The target is molybdopterin synthase from Actinomycetota, an enzyme of molybdenum cofactor biosynthesis.

Target sequence: MCVRAEAAVRPGTSRLTRPTLGRNCSRRCPRTCEVSDHSARSGLAPARPRGTNRYHRLVFSEQTTDHWFAVTEEPLSVGAVYDWAVRSDCGAVVVFSGTVRDHAEEAGELRTGVTHLEYEAYDEEVVPRFRAIADETRARWAGLGRIALIHRVGRLALGESSVLVVVSAPHRPEAFAAARFAIDALKAAAPIWKREEWAGGSAWGTGATEVVEPSHVRSSDEAGV

The site combines aromatic residues (Y122, W193, W204), an acidic stretch (E118, E120, D123, E124, E125), the basic R129 and R195, and a helix end and loop running from K187 to P191. The starting design is an 84-residue minibinder that meets it mainly through β-strands. All structures and outcomes here are model predictions, and none has been measured.

Starting design: MERTITIDELAEKVREKLGSEELVEKYRERIEERLGDSDNTLNLPRIRFSKKGRLHLSFRHGGKTLYFLLDPEDGSVNLAEANQ

Structure prediction before any mutation:
């Protein structure tokens, strides 16, 4: 649904871009600009403009000087997000990366031999959830620097990162606490589904999930005392 | 976009795209199971299909947002809930 791109009309300039004939053949209104368009894989997805790819999907990314929220099919770059999070007034940066493992537990059963995970998200709802998580995080810990909440979707192989949570802060206590809260809240609150694949089949993770109230998230300190 | 729709209206909106009355009814039954008998209205609904053809639905219920994912390939209906 291409509102103003009736470019498809190409009325007057028909001649000039004749050679474009073969070009627009695939997907001018890319229901997909798919993955076959390699230009879309060169970096963090949020950086990919339009173009043919896009597989595409509505791009979901919101980046300011103080936060970076994204849902992307591109491999996540820990270094790029870390570098973005560094500030001269922050002496700590904490990075959490969730990576694909070769085993999982579902309903009390241990499943081994997992080869891939597929993540799917309700894309347009994820940014608002990430923003709410970041807002709550900043309400609990004053003076935080930057917060990144970035989730990859699509099919991931073993060892790939599915989610990055990066927090910078003046000192390590608030950086660790905020990052831990943010990842716990993300797993509890974001509409993101995981499908596990193994040699004998695949299955979506199950169950209704209730968001854990922040007051019920306990630090291990409190539990260990 | 409507502020509310009924479950019957939802079923009608997705029927053509799903192409299967069995899937439509499975989806309706799962939603009704979560909502209970006394509520036939979906508040602030959003409906979309992913590029893989999976159906996403969200709406507000009981102070929460409910998210449903229907995968027509295996017929599963997957629910997630979030406060707010």
């Amino acid at each position: 649904m291409c509102v103003r791109a009736e470019a498809a009309v190409r009325p007057g300039t028909s001649r000039l871009t004749r050679p474009t004939l073969g070009r627009n053949c695939s997907r001018r209104c890319p229901r997909t600009c798919e993955v076959s368009d390699h230009s879309a894989r060169s970096g963090l997805a949020p950086a990919r403009p339009r173009g043919t790819n896009r597989y595409h999907r509505l791009v979901f990314s919101e980046q300011t000087t103080d936060h970076w929220f994204a849902v992307t099919e591109e491999p996540l770059s820990v270094g790029a997000v870390y570098d973005w999070a560094v500030r001269s007034d922050c002496g700590a940066v904490v990075v959490f990366s969730g990576t694909v493992r070769d085993h999982a537990e579902e309903a009390g059963e241990l499943r081994t031999g997992v080869t891939h995970l597929e993540y799917e998200a309700y894309d347009e709802e994820v940014v608002p959830r990430f923003r709410a998580i970041a807002d709550e995080t900043r309400a609990r810990w004053a003076g935080l620097g930057r917060i990144a909440l970035i989730h990859r979707v699509g099919r991931l192989a073993l060892g790939e990162s599915s989610v990055l949570v990066v927090v910078s802060a003046p000192h390590r206590p608030e950086a660790f606490a905020a990052a831990r809260f943010a990842i716990d809240a993300l797993k509890a609150a974001a509409p993101i589904w995981k499908r596990e694949e193994w040699a004998g089949g695949s299955a979506w993770g199950t169950g209704a999930t209730e968001v854990v109230e922040p007051s019920h998230v306990r630090s291990s300190d409190e539990a260990g005392v | 976009m409507e502020r509310t729709i009924t479950i019957d209206e939802l079923a009608e909106k997705v029927r053509e795209k799903l192409g299967s009355e069995e899937l439509v009814e499975k989806y309706r039954e799962r939603i009704e199971e979560r909502l209970g008998d006394s509520d036939n209205t979906l508040n602030l609904p959003r409906i979309r299909f992913s590029k893989k053809g999976r159906l996403h639905l969200s709406f507000r219920h009981g102070g929460k947002t409910l998210y449903f994912l229907l995968d027509p390939e295996d017929g599963s209906v997957n629910l997630a809930e979030a406060n707010q």

The first variant is K64F, on binder strand 5, where lysine makes no steady target contact. Introducing K64F is predicted to leave affinity about the same. Phenylalanine finds no steady partner either, and the loss of binder S58's hydrogen bond to target Y122 has no evident cost.

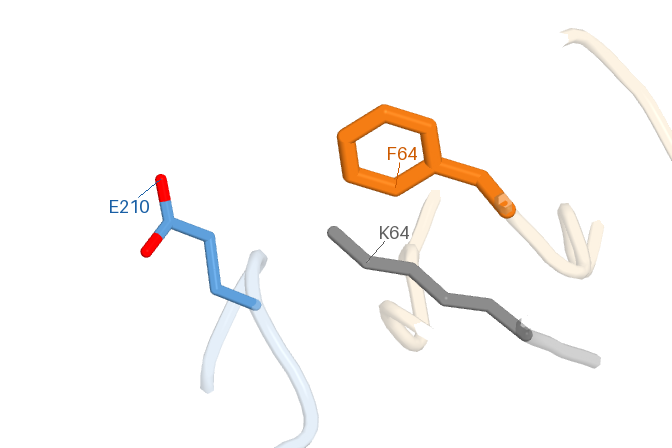
K64F near target E210, with the old side chain gray, the new one orange and target residues blue. The close-ups each come from a single predicted structure, whose polar contacts are dashed; the text counts only contacts that most of the models share.

H56L, on strand 4, replaces a histidine that hydrogen-bonds to target E120 and packs against E120, Y122 and W193. The modelled complex binds more tightly, making this the best design so far. Leucine keeps the Y122 and W193 contacts, while binder L69 now packs against E120. A nonpolar side chain probably suits these aromatic neighbors well enough to outweigh the lost hydrogen bond.

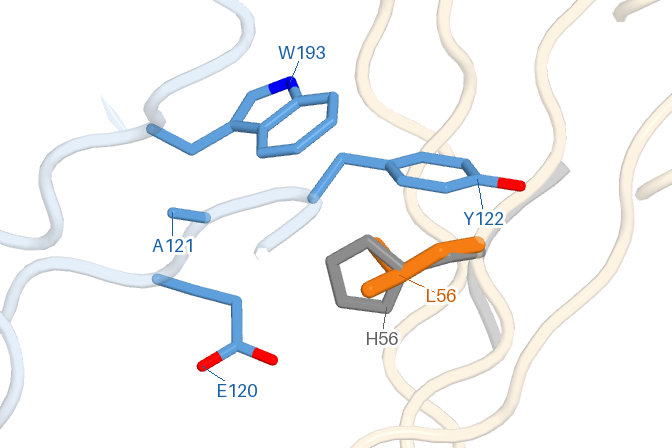
H56L with target E120, A121, Y122 and W193.

D74A removes a loop aspartate that only grazes target W204. With D74A in place, predicted binding stays level, and the mutation is not kept. The pose shifts, but alanine remains just as peripheral, suggesting that the aspartate contributes little here.

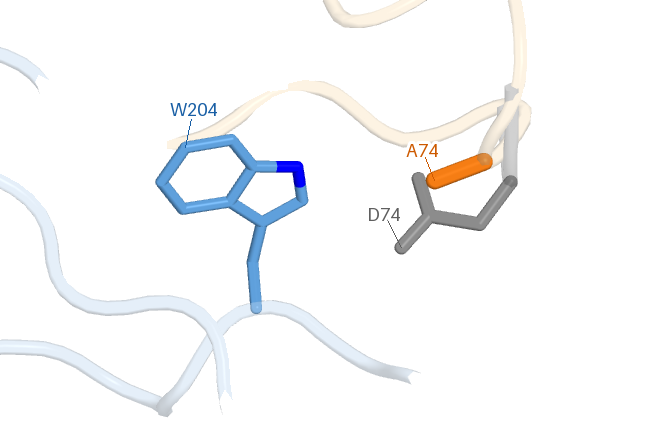
D74A near target W204, with the old binder laid onto the new pose.

R48M, on strand 3, changes an arginine that lies against target Y122 and forms a salt bridge with E124. On this prediction, it would weaken binding. Methionine preserves the packing but cannot make the salt bridge, so positive charge seems to matter beside the acidic stretch.

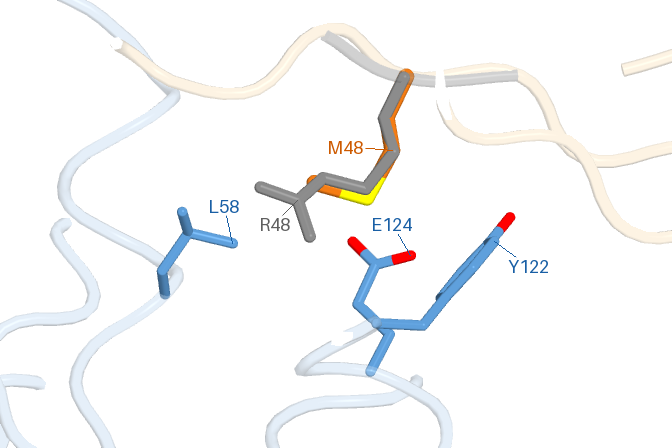
R48M with target L58, Y122 and E124, the old binder laid onto the new pose.

F68A removes a strand 5 ring that has only slight contact with target W193. Relative to the best design so far, the variant is computed to be an equivalent binder and is set aside. Alanine has the same marginal contact, so the ring apparently adds little to the interface.

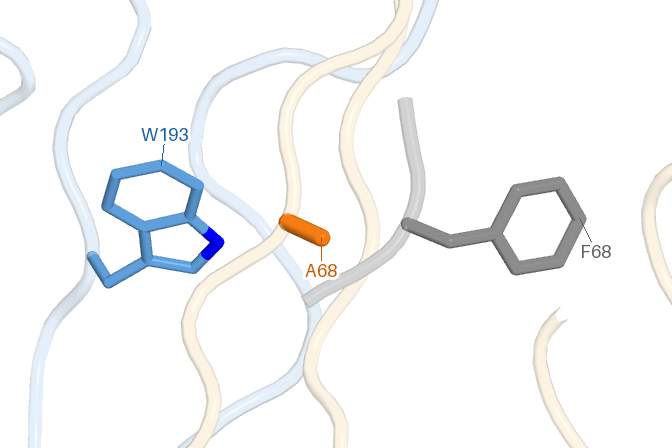
F68A near target W193.

Next door, L69E replaces a leucine packed against target E120, W193 and W204. It is predicted to reduce affinity sharply. The variant cannot be placed on the target with confidence, so its contacts are unknown. A carboxylate would plausibly be poorly accommodated between the tryptophans and repelled by E120.

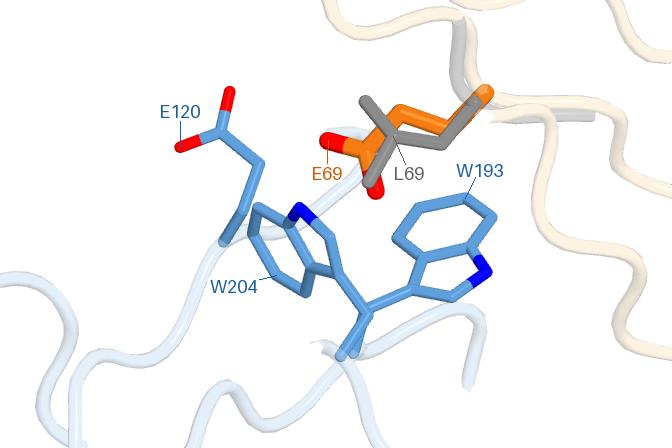
L69E with target E120, W193 and W204, the variant laid onto the earlier design's pose.

L56R changes the leucine resting on target Y122 and W193. Introducing it lowers predicted affinity. Arginine forms salt bridges with E120 and D123, hydrogen-bonds to the A121 backbone and still touches Y122, but leaves W193. The polar gains apparently do not repay the loss of nonpolar packing.

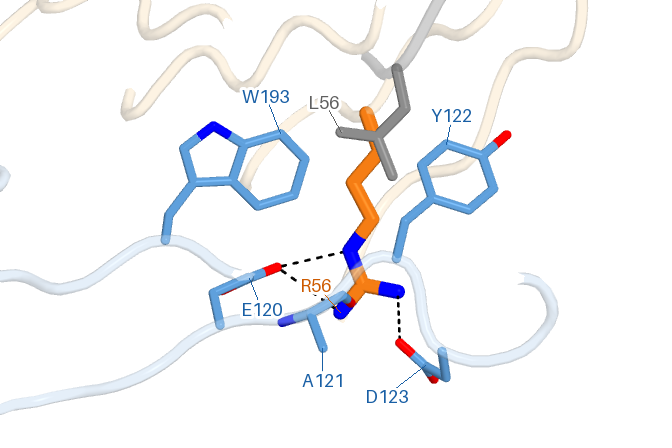
L56R with target E120, A121, Y122, D123 and W193.

D71M, on strand 5, replaces an aspartate hydrogen-bonded to target W204. The complex is expected to bind far less tightly, and no reliable pose emerges. Methionine cannot reproduce that bond well and carries no charge to complement nearby target R195, either of which may contribute.

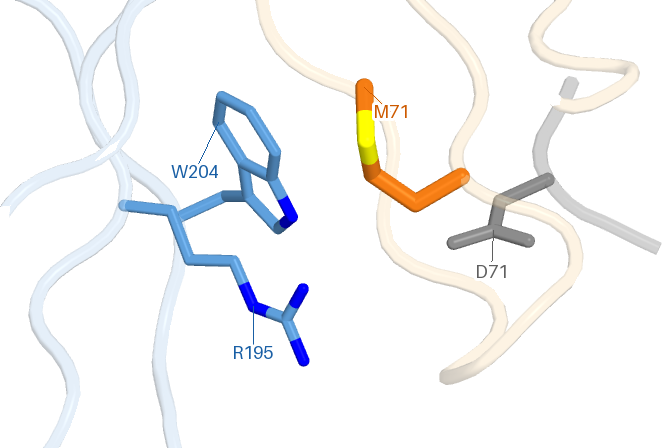
D71M with target R195 and W204.

N83Y sits on strand 6, where the asparagine has a backbone hydrogen bond with target R129. With N83Y in place, computed binding holds about level, and the asparagine stays. The bond survives and tyrosine adds packing against target V211, V212 and E213, so extra contact at this edge brings no clear benefit.

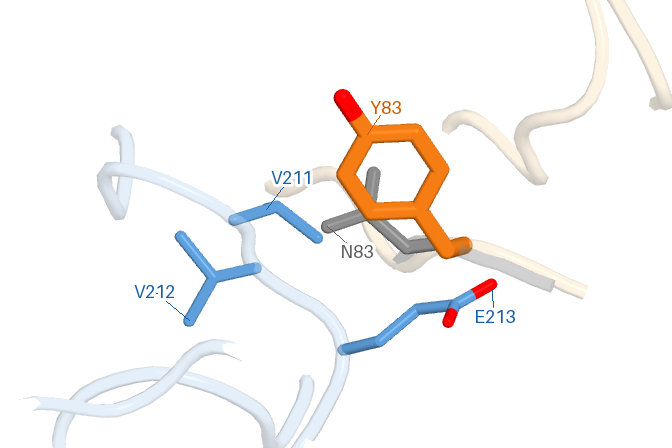
N83Y with target V211, V212 and E213, the old binder laid onto the new pose.

A80K, also on strand 6, lengthens an alanine that touches target W193. On this prediction, binding would be much stronger, and the variant, which also carries H56L, becomes the best design so far. Lysine still packs against W193 and hydrogen-bonds to the backbone of target K187, A190 and I192. Its amine probably satisfies carbonyl oxygens at the helix end that alanine cannot reach. Binder Y67 also gains a hydrogen bond to target R129 while losing its packing against Y122.

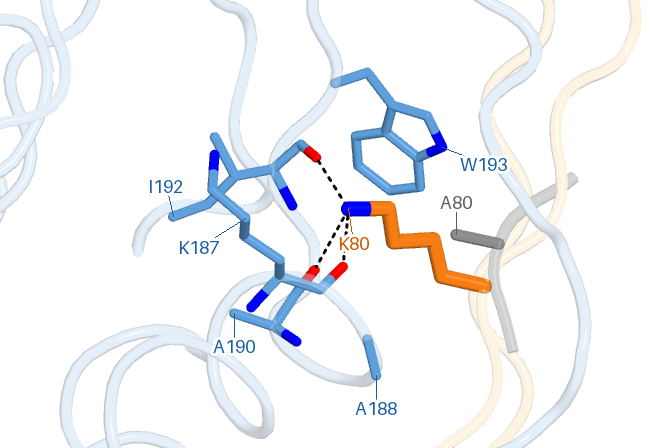
A80K with target K187, A188, A190, I192 and W193.

L56I swaps the leucine against target Y122 and W193 for its isomer. Relative to the best design so far, it makes a poorer binder in the model. Isoleucine touches the same residues, but contacts rearrange elsewhere. Binder Y67 gains contacts with target Y122 and E125, while the hydrogen bonds from binder R46 to Y122 and binder K80 to target K187 are among the losses. Branching close to the backbone may fit less well, implying that shape matters alongside hydrophobicity.

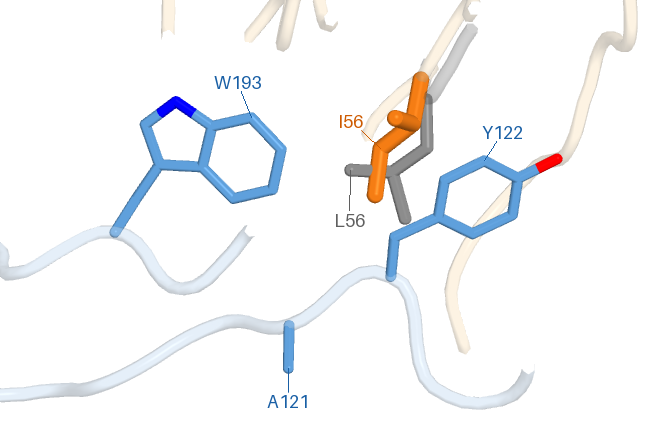
L56I with target A121, Y122 and W193.

D74M returns to the loop aspartate at the fringe of target W204. It is predicted to reduce affinity. Methionine packs against target A203 and W204, but the salt bridge from binder E73 to target R195 disappears, as does binder N83's bond to target R129. Since alanine was tolerated in an earlier design, added bulk is a likelier cause than lost charge.

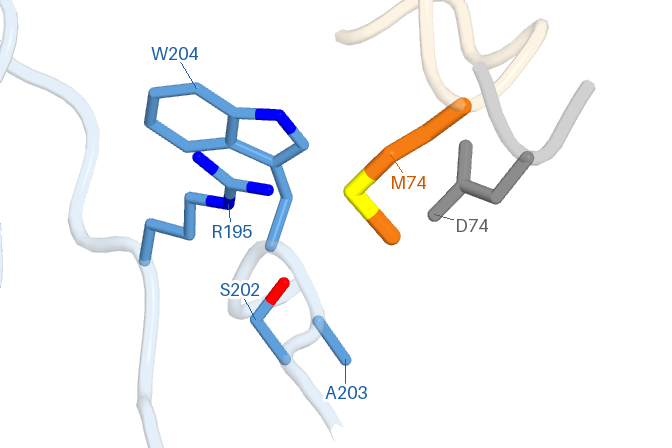
D74M with target R195, S202, A203 and W204.

L57I alters a strand 4 leucine that only brushes target Y122. Introducing it keeps modelled affinity about where it was, and it is not carried forward. Isoleucine is equally remote, which probably explains why the swap is tolerated here but not at position 56.

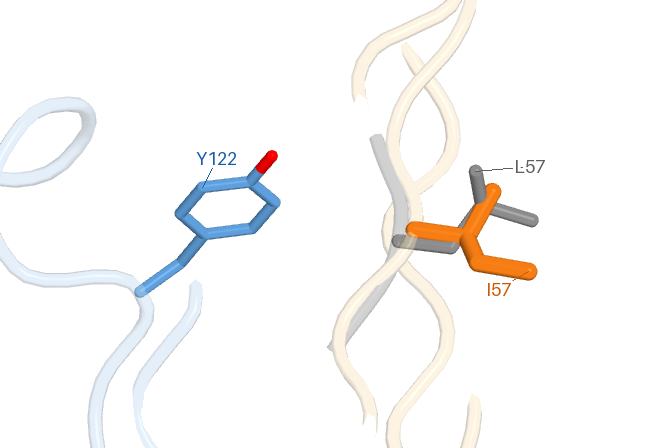
L57I near target Y122.

L79M changes a strand 6 leucine with little contact beyond a glancing one with target W193. The complex is predicted to bind about as tightly as the best design so far, which stands. The pose shifts, yet methionine only skims target W193 and A208, apparently too lightly to matter.

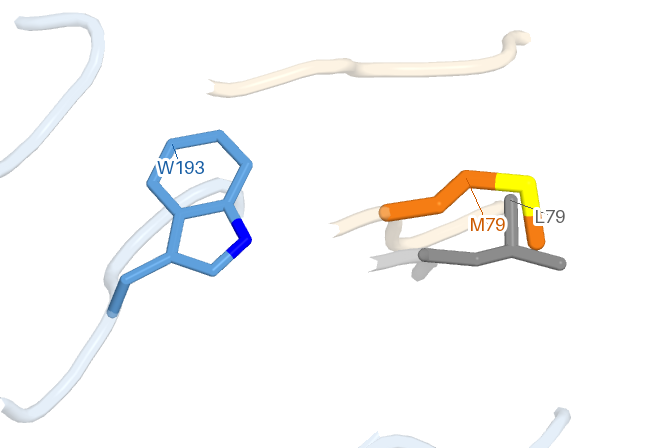
L79M near target W193.

N78L, on the same strand, replaces an asparagine lying against target W204. With N78L in place, predicted binding rises, giving a new best design so far. Leucine contacts both W193 and W204, probably matching their rings better than a polar amide does. Binder I47 and S58 also gain hydrogen bonds to target Y122 and E125, respectively, and binder D71 pairs with target R195 as binder E73 lets go.

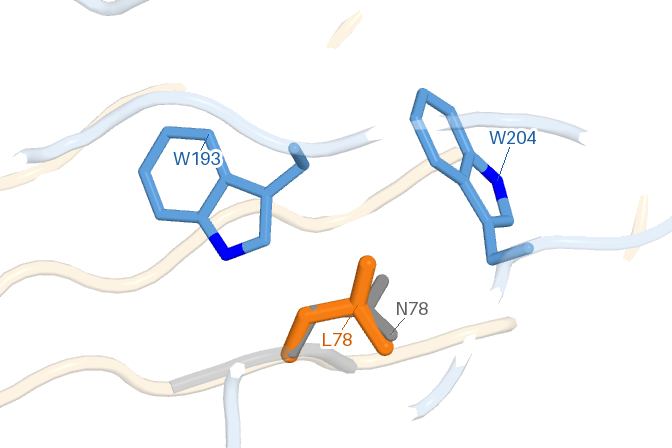
N78L with target W193 and W204, the old binder laid onto the new pose.

S50D, on strand 3, replaces a serine hydrogen-bonded to target E120. On this prediction, binding would be much weaker. Aspartate puts a negative charge beside E120, the pose shifts, and the new bonds from binder I47 and S58 are lost. Repulsion in place of a hydrogen bond is the likely cause.

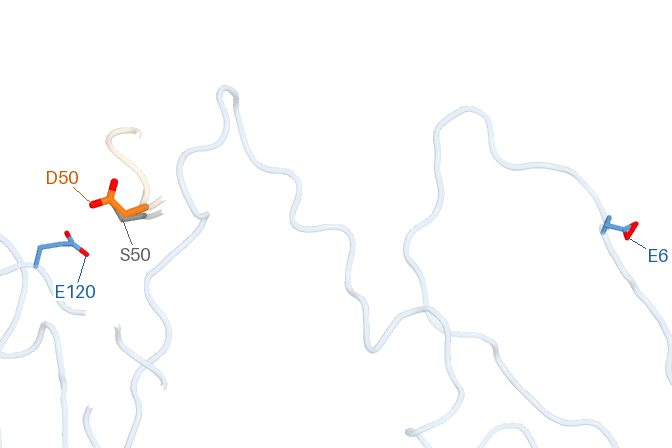
S50D with target E6 and E120.

The best design overall carries H56L, N78L and A80K. It is predicted to bind far better than the starting design, with a confidently modelled interface.

Final design: MERTITIDELAEKVREKLGSEELVEKYRERIEERLGDSDNTLNLPRIRFSKKGRLLLSFRHGGKTLYFLLDPEDGSVLLKEANQ

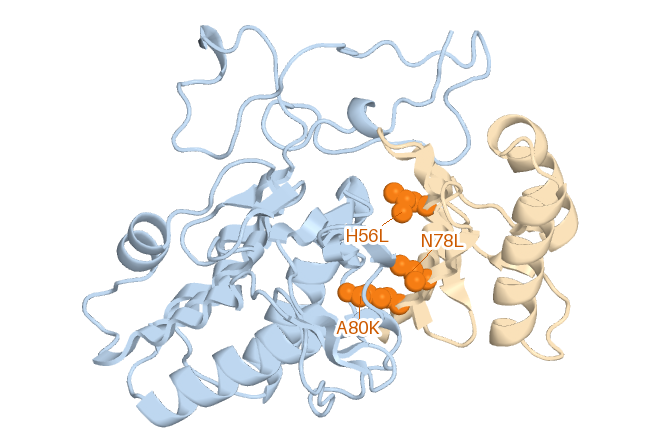
The final complex, target pale blue and binder pale orange, with side chains that differ from the start as orange spheres.

For this target, the predictions favor a nonpolar center with well-matched polar groups around it. Leucines at binder positions 56, 69 and 78 cover target Y122, W193 and W204, and lysine at 80 reaches the target backbone at K187, A190 and I192. Around them, the model prefers arginine at 48 beside the acidic stretch, serine at 50 as a donor to target E120, and aspartate at 71 facing target W204 and R195.

The predictions argue against negative charge at binder positions 50 and 69, arginine or isoleucine at 56, and methionine at 48, 71 or 74. The mutations tried at 57, 64, 68, 79 and 83 make little computed difference, and added contacts alone do not ensure better predicted binding.